Predicted Binding of a Nanobody and Its Variants to a Por Secretion System C-Terminal Sorting Domain

The most distinctive residue of the site is a lysine, fifth from the end of the target chain, whose positive charge stands beside another basic residue and close to exposed hydrophobic ones. The target is a Por secretion system C-terminal sorting domain protein from Prevotellaceae, and the sequence shown may be one domain of it. Such domains mark proteins for export across the bacterial outer membrane.

Target sequence: MNEIPKSNEAEISFSQNILRITGGVGQVVYIYNVTGVCVMSMRVDSNDKRFDLNLHRGCYIVKVGKTVRKISVY

The lysine is Lys70. With Arg69 and Val68 it lies on a strand, and other strands supply Tyr30, Tyr32, Cys59, Ile61 and Lys63. Loops add Val34, Thr35, Gly36, Cys38 and Lys66. The site therefore offers positive charge, two aromatic rings and small hydrophobic patches. The binder is a nanobody, numbered here sequentially along its chain.

Starting binder sequence: QVQLVESGGGLVQPGGSLRLSCAASGFSIGKYLTGWYRQAPGKQRELVARFFDEDVIAYADSVKGRFTISGDNAKNTVYLQMNSLKPEDTAVYYCNALDPYGPPPGGTYQYWGQGTQVTVSS

Predicted complex (target, then binder):
């Protein structure tokens, strides 16, 4: 089967404390707090990767390659 | 070149108000995390407010309900409206911007303004 290679550009979604990354296999997810400190990093090892975040309440910036998303942890 | 230029500081009586402005050039404020820090004499610099993509991300507990951060993308300017000022708010206020697209790891790329003095005194 000839899979169409998608751009290695990740999509980031966050709902109910689950971070979901689709695409971007082989890239690293970086999570920064509001002061710019990287508080977590994780490798994307599948095309649909989910992370149950264990972070203090607050806002964070999630970066995978050139994809950037703000998330709120309640 | 990224530049941040603060204005609007000054001397004000307790209970008064000031509005600080941070004019940005070299980047679009809508793409960076922007914010205000302050540093009082003998104290560490502290985050006052953080702003990203038209949203307020954080306020320091000591300023909640009194200070409001906002942005105007057309003017590429970030504001801090400071109401009900107290002597404890006396500090140099710094505009800050974080480039969330900068190279990882080791944090985001940060830019600072020169600071503007706010003095709350009778």
């Amino acid at each position: 089967m000839n899979e169409i290679p998608k751009s290695n550009e990740a999509e980031i979604s966050f709902s109910q404390n689950i971070l979901r990354i689709t695409g971007g296999v082989g890239q690293v997810v970086y999570i920064y707090n509001v002061t710019g400190v990287c508080v977590m990093s994780m490798r994307v090892d599948s095309n649909d990767k989910r992370f149950d975040l264990n972070l203090h309440r607050g806002c964070y910036i999630v970066k995978v390659g050139k994809t950037v998303r703000k998330i709120s942890v309640y | 070149q990224v530049q941040l230029v603060e204005s609007g500081g000054g001397l004000v009586q307790p209970g008064g108000s000031l509005r600080l402005s941070c004019a940005a050039s070299g980047f679009s404020i809508g793409k960076y995390l922007t914010g205000w820090y302050r540093q009082a004499p003998g104290k560490q610099r502290e985050l006052v407010a953080r702003f990203f993509d038209e949203d307020v991300i954080a306020y320091a507990d000591s300023v909640k309900g009194r200070f409001t951060i906002s942005g105007d993308n057309a003017k590429n300017t970030v504001y801090l409206q400071m109401n009900s000022l107290k002597p404890e708010d006396t500090a140099v206020y710094y505009c800050n911007a974080l480039d969330p697209y900068g190279p990882p790891p080791g944090g985001t790329y940060q830019y600072w303004g020169q600071g503007t003095q706010v003095t709350v005194s009778s």

Each variant is compared with the template, meaning the best design so far. Structures and binding changes alike are computed, the latter from how a prediction model rates each variant's interface; none is measured. The starting design has no reliably placed binding mode, so its contacts cannot be described.

The first variant carries Pro104Leu, in CDR3. Its predicted binding trails that of the template, which stays unchanged. Leucine is larger and more flexible than proline, but neither design is placed reliably on the target, so the contacts cannot explain the result.

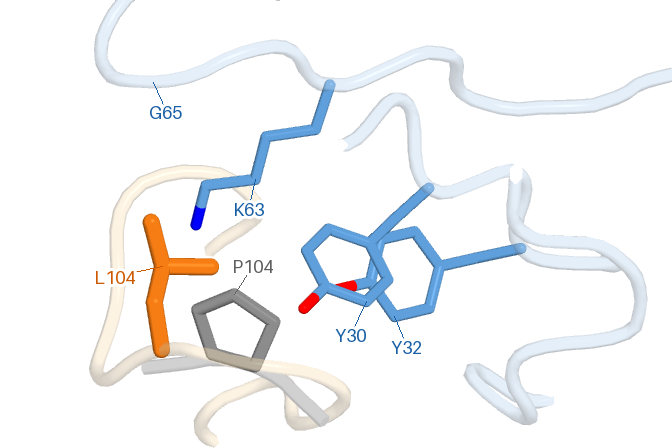
Close-up of Pro104Leu, with the old side chain in gray, the new one in orange and target residues Tyr30, Tyr32, Lys63 and Gly65 in blue. Here and below, any dashes link polar atoms that lie close in one sampled model; some don't hold up in repeat predictions, and the text doesn't count them.

The next variant carries Leu98Ile, also in CDR3. Scoring suggests better binding to the target, and the variant becomes the template. The complex now has a dependable predicted pose, in which Ile98 lightly touches the target's Val34, Thr35 and Gly36. Isoleucine is as hydrophobic as leucine but branches nearer the backbone, and that difference in shape may suit this loop. The contact is slight, so the inference is a modest one.

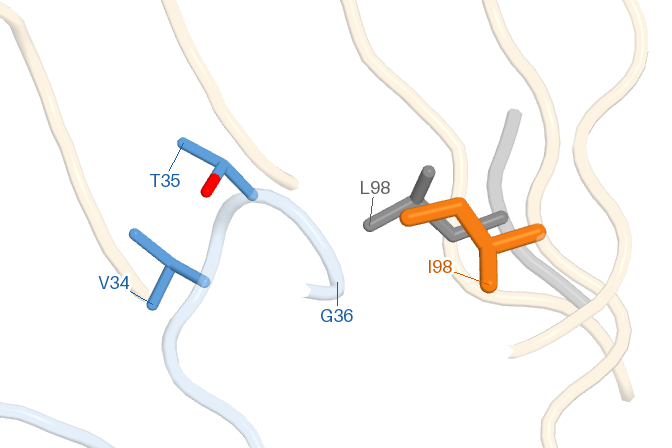
Close-up of Leu98Ile, with target residues Val34, Thr35 and Gly36.

Carrying Pro103Asn + Gln110His, the binder is predicted to bind far worse than the template, and neither replacement is kept. In the template, Pro103 brushes the target's Lys63, while the Gln110 side chain hydrogen-bonds to the backbone of Thr35. The variant has no dependable pose, so both contacts disappear from view. Losing the glutamine's hydrogen bond is a plausible cause, but the paired changes leave the blame undivided.

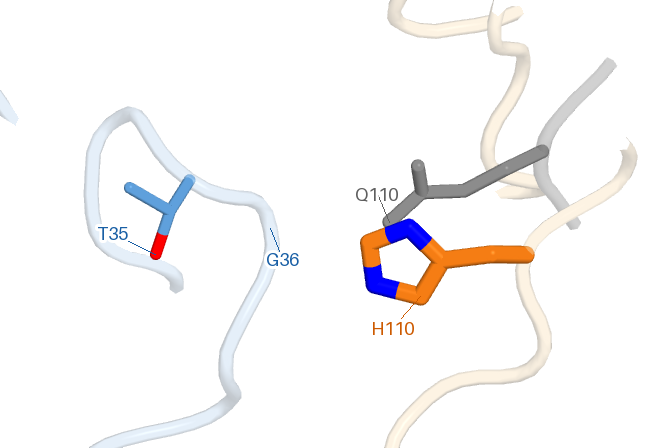
Close-up of Gln110His, with target residues Thr35 and Gly36.

In the variant with Asp53Glu + Tyr101Asp, predicted affinity is much decreased relative to the template, which stands. Asp53, in CDR2, forms a salt bridge with the target's Lys70, and Tyr101, in CDR3, lies against Val68. Neither contact can be traced in the variant, whose pose is unreliable. Glutamate keeps the negative charge at position 53, whereas aspartate at 101 swaps a broad aromatic ring for a small charged group poorly matched to a valine. The second change looks the more disruptive, though nothing here separates the two.

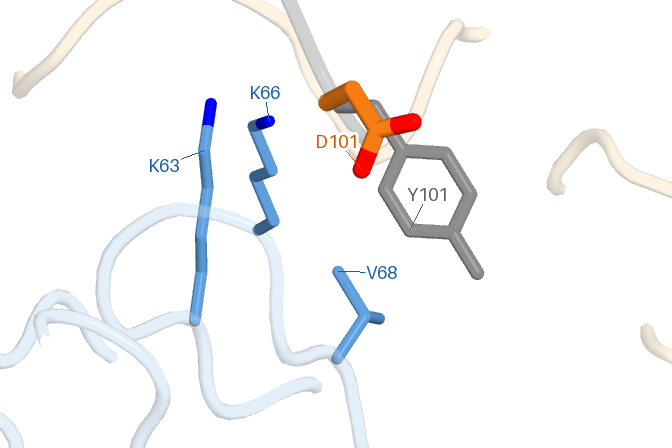
Close-up of Tyr101Asp, with the variant laid onto the earlier design's pose and target residues Lys63, Lys66 and Val68 shown.

Gly106Asp + Tyr109Arg changes two more CDR3 positions. Predicted binding by this variant surpasses that of the template, and both replacements are carried forward. Gly106 had only a slight contact with the target's Tyr32, which Asp106 does not keep, and position 109 has no lasting contact before or after. The interface contacts therefore do not explain the gain, and the two contributions cannot be told apart.

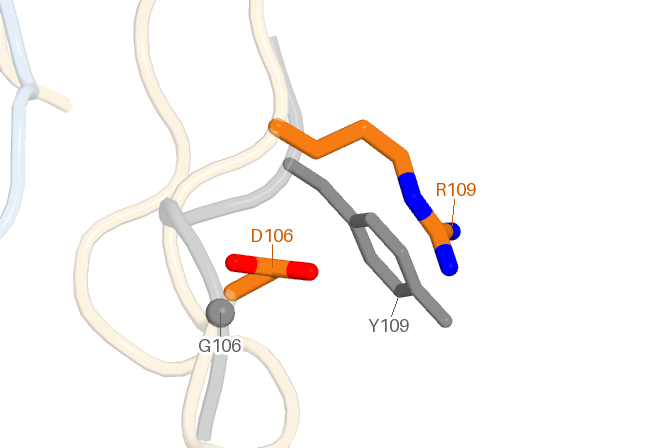
Close-up of Tyr109Arg and Gly106Asp, with no target residue close enough to be drawn.

The next variant has Pro103Glu alone. Scoring suggests far poorer binding to the target, and the proline is retained. Pro103 makes only a light contact with the target's Lys63. A glutamate might be expected to pair with that lysine, yet the variant has no dependable pose in which to see it. Opposite charge nearby is evidently not enough for a good prediction in this loop.

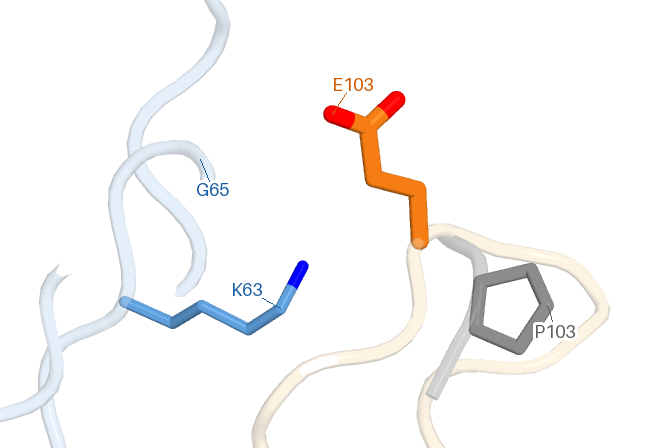
Close-up of Pro103Glu, with target residues Lys63 and Gly65.

Carrying Tyr32Trp in CDR1, the binder is predicted to bind better than the template, and it replaces it. This is the binder's own Tyr32, not the target's. Neither the tyrosine nor the larger tryptophan holds a lasting contact with the target, so the gain has no explanation at the interface. An indirect effect within the binder is possible, but the contacts do not show one.

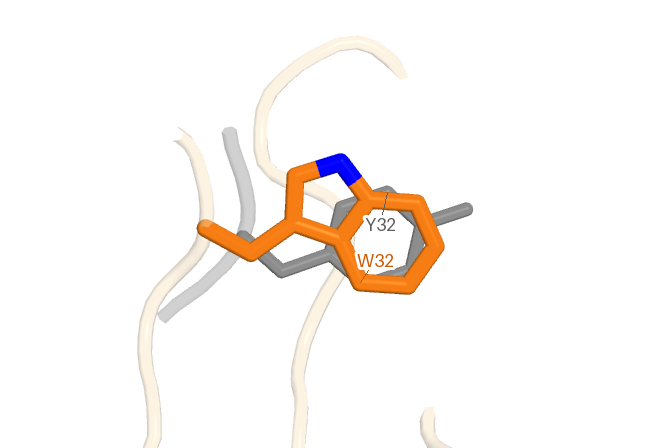
Close-up of Tyr32Trp on the binder, with no target residue close enough to be drawn.

Another variant pairs Tyr101Ser + Pro103Glu. Its predicted affinity is much decreased relative to the template, which is kept. Here Glu103 does form a salt bridge with the target's Lys63, but Ser101 merely grazes that lysine and no longer covers Val68 as Tyr101 did. Contacts elsewhere go too: Leu47 leaves Thr35, Phe52 loses its backbone hydrogen bond to Lys70, and Asp53 no longer lies against Lys70. Serine's small polar side chain cannot replace the tyrosine's aromatic surface, a likely part of the loss.

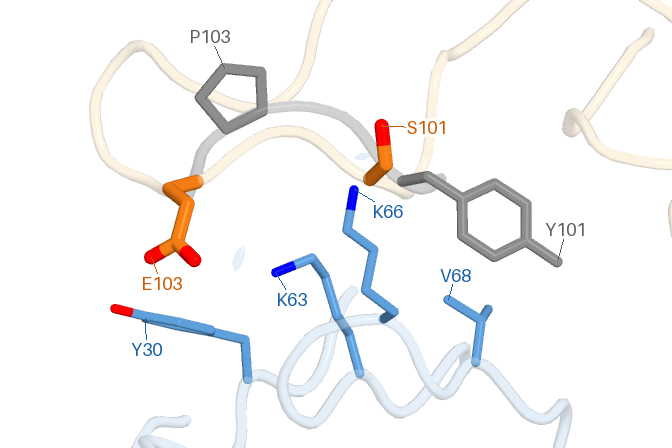
Close-up of Tyr101Ser and Pro103Glu, with target residues Tyr30, Lys63, Lys66 and Val68.

In Gly102Leu + Pro103Glu, the same glutamate is joined by a leucine beside it. Predicted binding by this variant surpasses that of the template, and both replacements are adopted. The backbone hydrogen bond at position 102 moves from the target's Lys63 to its Tyr32. Glu103 forms a salt bridge with Lys63 and also lies against Tyr30. Phe52 gains contact with Val68, while Thr108 gives up Tyr32. Since Pro103Glu alone fared far worse on an earlier template, the glutamate's benefit appears to depend on its setting, probably including Leu102.

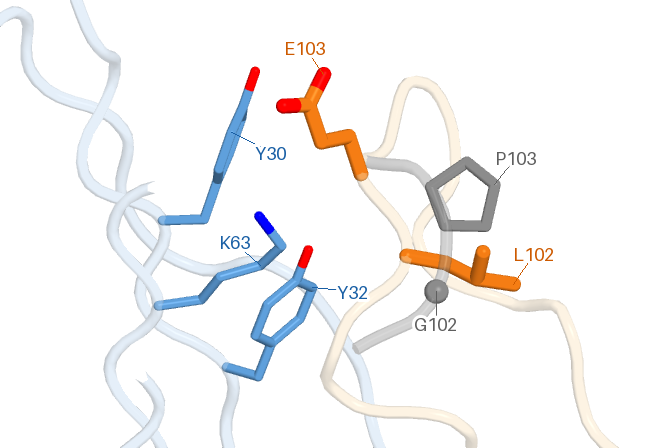
Close-up of Pro103Glu and Gly102Leu, with target residues Tyr30, Tyr32 and Lys63.

Next comes Phe52Gln + Glu103Phe, which joins a CDR2 change to a CDR3 one. Scoring suggests far poorer binding to the target, and the template remains. Phe52 sits against the target's Ile61, Val68 and Lys70 and makes a backbone hydrogen bond to Lys70; Glu103 has its salt bridge with Lys63. With the variant's pose uncertain, none of this can be confirmed as surviving. Glutamine is a polar substitute on a hydrophobic patch, and phenylalanine cannot answer a lysine's charge as glutamate does. Either could contribute.

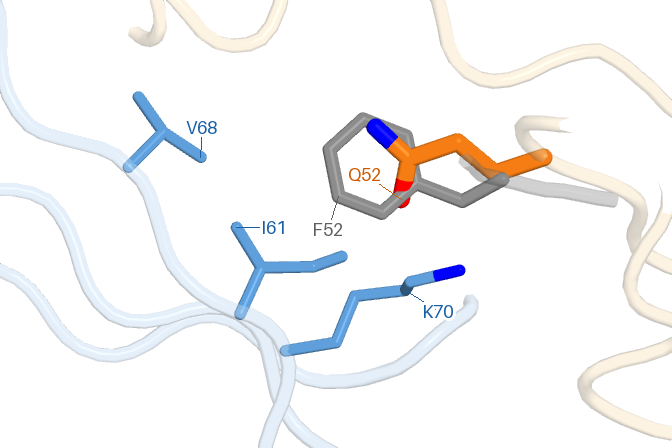
Close-up of Phe52Gln, with target residues Ile61, Val68 and Lys70.

Carrying Asp53Trp, the binder is predicted to bind far worse than the template, so Asp53 stays. The aspartate makes a backbone hydrogen bond to the target's Lys70 and lies against it. Trp53 loses that bond but spreads over Val68, Arg69 and Lys70. Pro104 also gains Cys38, while Pro100 loses Val68. The tryptophan touches more of the target, yet it removes a negative charge beside two basic residues, which may be why the wider contact does not pay.

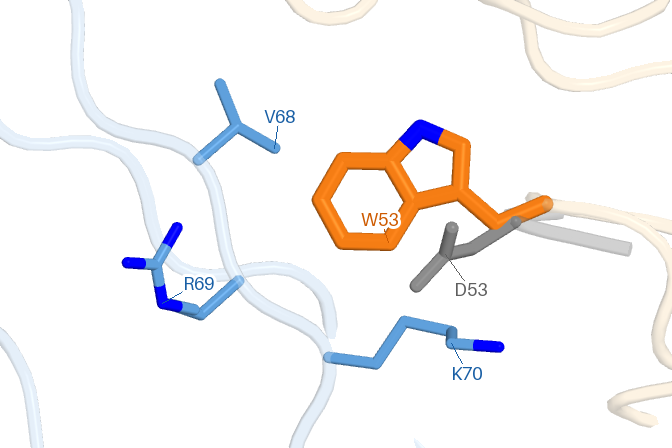
Close-up of Asp53Trp, with target residues Val68, Arg69 and Lys70.

The variant with Phe52Arg changes position 52 by itself. Its predicted affinity is much decreased relative to the template, and the phenylalanine is retained. The ring's contacts with the target's Ile61, Val68 and Lys70, and the backbone hydrogen bond to Lys70, give way to an arrangement too uncertain to read. Arginine brings positive charge to a spot already next to Lys70, so repulsion and the loss of hydrophobic surface are both reasonable suspects.

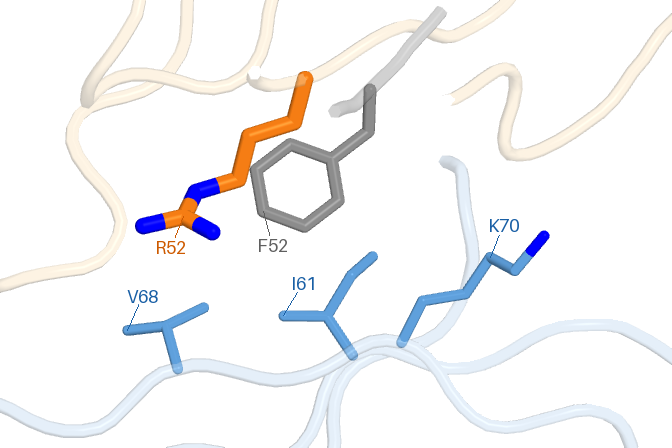
Close-up of Phe52Arg, with target residues Ile61, Val68 and Lys70.

Asp55Glu + Gly107Ser alters CDR2 and CDR3 together. Predicted binding by this variant surpasses that of the template, and it takes over that role. Glu55 preserves the salt bridge that Asp55 made with the target's Lys70. Ser107 settles against Tyr32, where Gly107 had only grazed Tyr32 and Gly36. Ile57 gains Lys70 and Pro104 gains Cys38, although Phe52 loses its backbone hydrogen bond to Lys70 and Asp53 its contact there. The serine's added side chain may help, but the gain belongs to the pair.

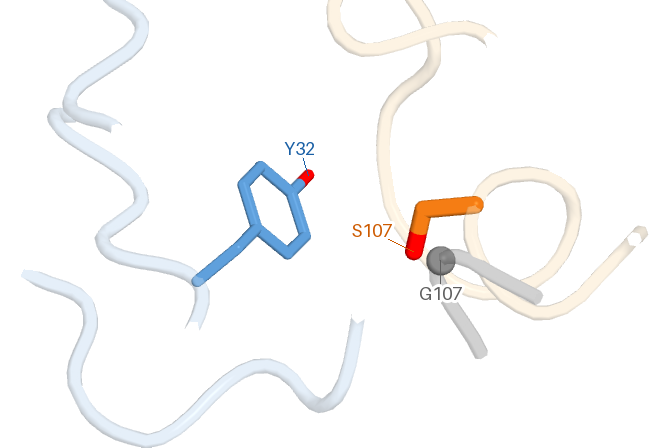
Close-up of Gly107Ser, with target residue Tyr32.

Position 104 returns with Pro104His. Scoring suggests far poorer binding to the target, and the proline stays. Pro104 rests against the target's Tyr30 and Cys38; His104 has no lasting contact. Asp53 regains its backbone hydrogen bond, salt bridge and packing at Lys70, but Ile57 leaves Lys70, Leu102 loses its backbone hydrogen bond to Tyr32, and Glu103 leaves Tyr30. Histidine is more polar than proline and may suit this patch less well. The recovered contacts at Lys70 do not make up for the losses.

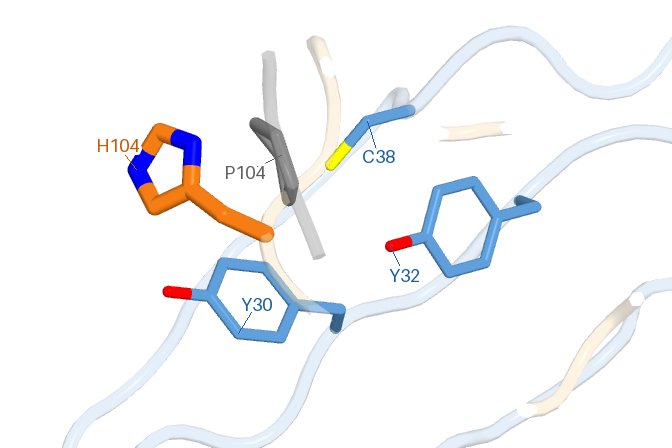
Close-up of Pro104His, with target residues Tyr30, Tyr32 and Cys38.

Carrying Pro100Ile + Leu102Lys, the binder is predicted to bind far worse than the template, which is unchanged. Ile100 still covers the target's Val68, as Pro100 did, but Lys102 lacks the backbone hydrogen bond that Leu102 makes to Tyr32. Nearby, Pro105 takes up contacts with Tyr30, Tyr32 and Cys38, while Pro104 leaves Tyr30 and Cys38 and Ser107 leaves Tyr32. A positive lysine in a loop that meets Lys63 is a likely liability, though the pair was not separated.

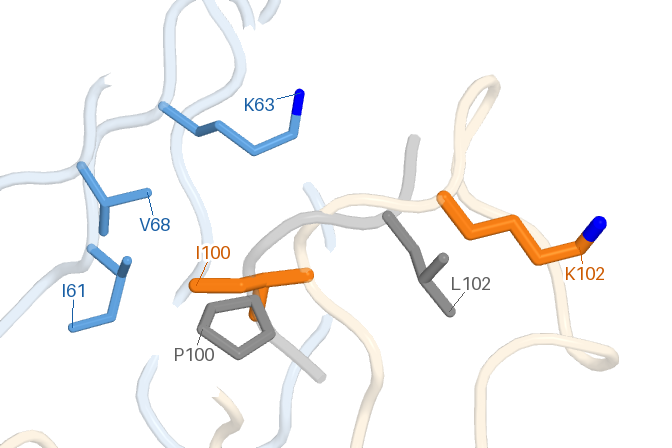
Close-up of Pro100Ile and Leu102Lys, with target residues Ile61, Lys63 and Val68.

The last variant carries Ile98Gln. Its predicted affinity is much decreased relative to the template, and Ile98 is kept. The isoleucine only skims the target's Thr35 and Gly36, whereas Gln98 lies against Gly36 and its side chain hydrogen-bonds to the backbone there. Pro104 and Ser107 also gain contacts with Tyr32. In exchange, Arg50 leaves Val34, Leu102 loses its backbone hydrogen bond to Tyr32, and Glu103 loses its salt bridge with Lys63. A polar side chain may fit this hydrophobic position poorly, despite its new bond.

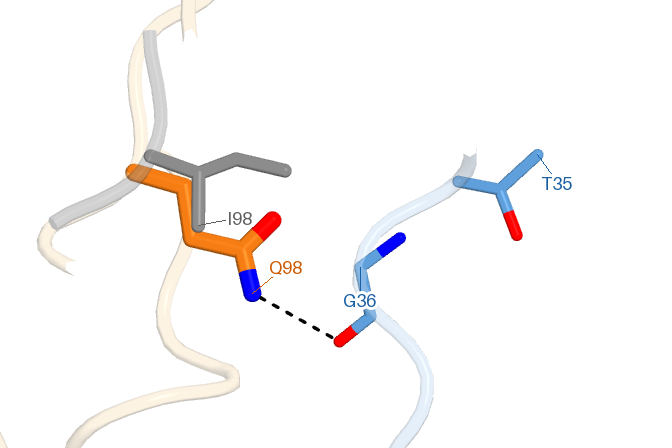
Close-up of Ile98Gln, with target residues Thr35 and Gly36.

The best design overall is thus the Asp55Glu + Gly107Ser variant, which also carries Leu98Ile, Gly106Asp, Tyr109Arg, Tyr32Trp, Gly102Leu and Pro103Glu. Its predicted binding is far better than that of the starting design, and its modelled interface is confident.

Final binder sequence: QVQLVESGGGLVQPGGSLRLSCAASGFSIGKWLTGWYRQAPGKQRELVARFFDEEVIAYADSVKGRFTISGDNAKNTVYLQMNSLKPEDTAVYYCNAIDPYLEPPDSTRQYWGQGTQVTVSS

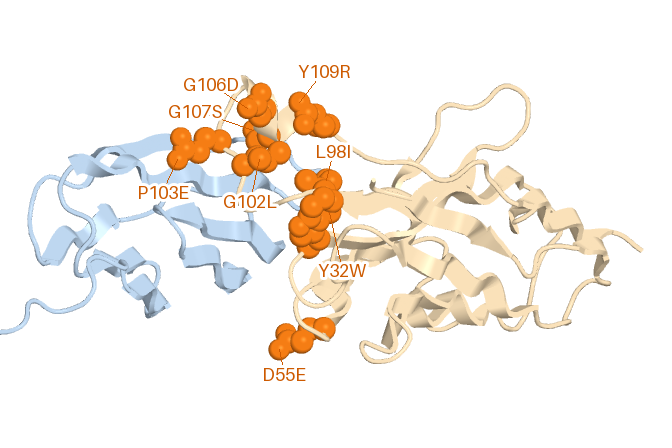
The whole final complex, with the target in pale blue, the binder in pale orange and the side chains that differ from the start as orange spheres.

The predictions favor a binder that meets this target's basic residues with acid and its hydrophobic patches with aromatic or compact nonpolar side chains. In CDR2, position 52 wants phenylalanine against Ile61 and Lys70; arginine there fares far worse, as does glutamine within a pair. Position 55 wants an acid for the salt bridge with Lys70, and aspartate at 53 is better kept than exchanged for tryptophan.

In CDR3, Tyr101 covers Val68 and Lys66, and both variants that lack it do far worse, each with a second change present. Proline suits position 104, beside Tyr30 and Cys38, better than leucine or histidine, and isoleucine suits position 98 better than leucine or glutamine. Glutamate at 103 can hold Lys63, but is favored only alongside Leu102. Leu102 and Ser107 serve Tyr32, and Gln110 bonds to the backbone of Thr35, though the evidence at these three positions comes only from paired changes. Leu33, Leu47, Arg50, Ile57 and Ala58 complete the modelled interface around Val34, Cys59 and Ile61, but were never varied.

What to avoid is added positive charge near Lys63 and Lys70, polar replacements on the hydrophobic patches, and the assumption that a new contact means better binding: Trp53 and Gln98 each gain contacts and are still predicted to bind far worse. The gains with Trp32 and with Asp106 and Arg109 carry the opposite caution, since they come without any lasting contact with the target and remain unexplained.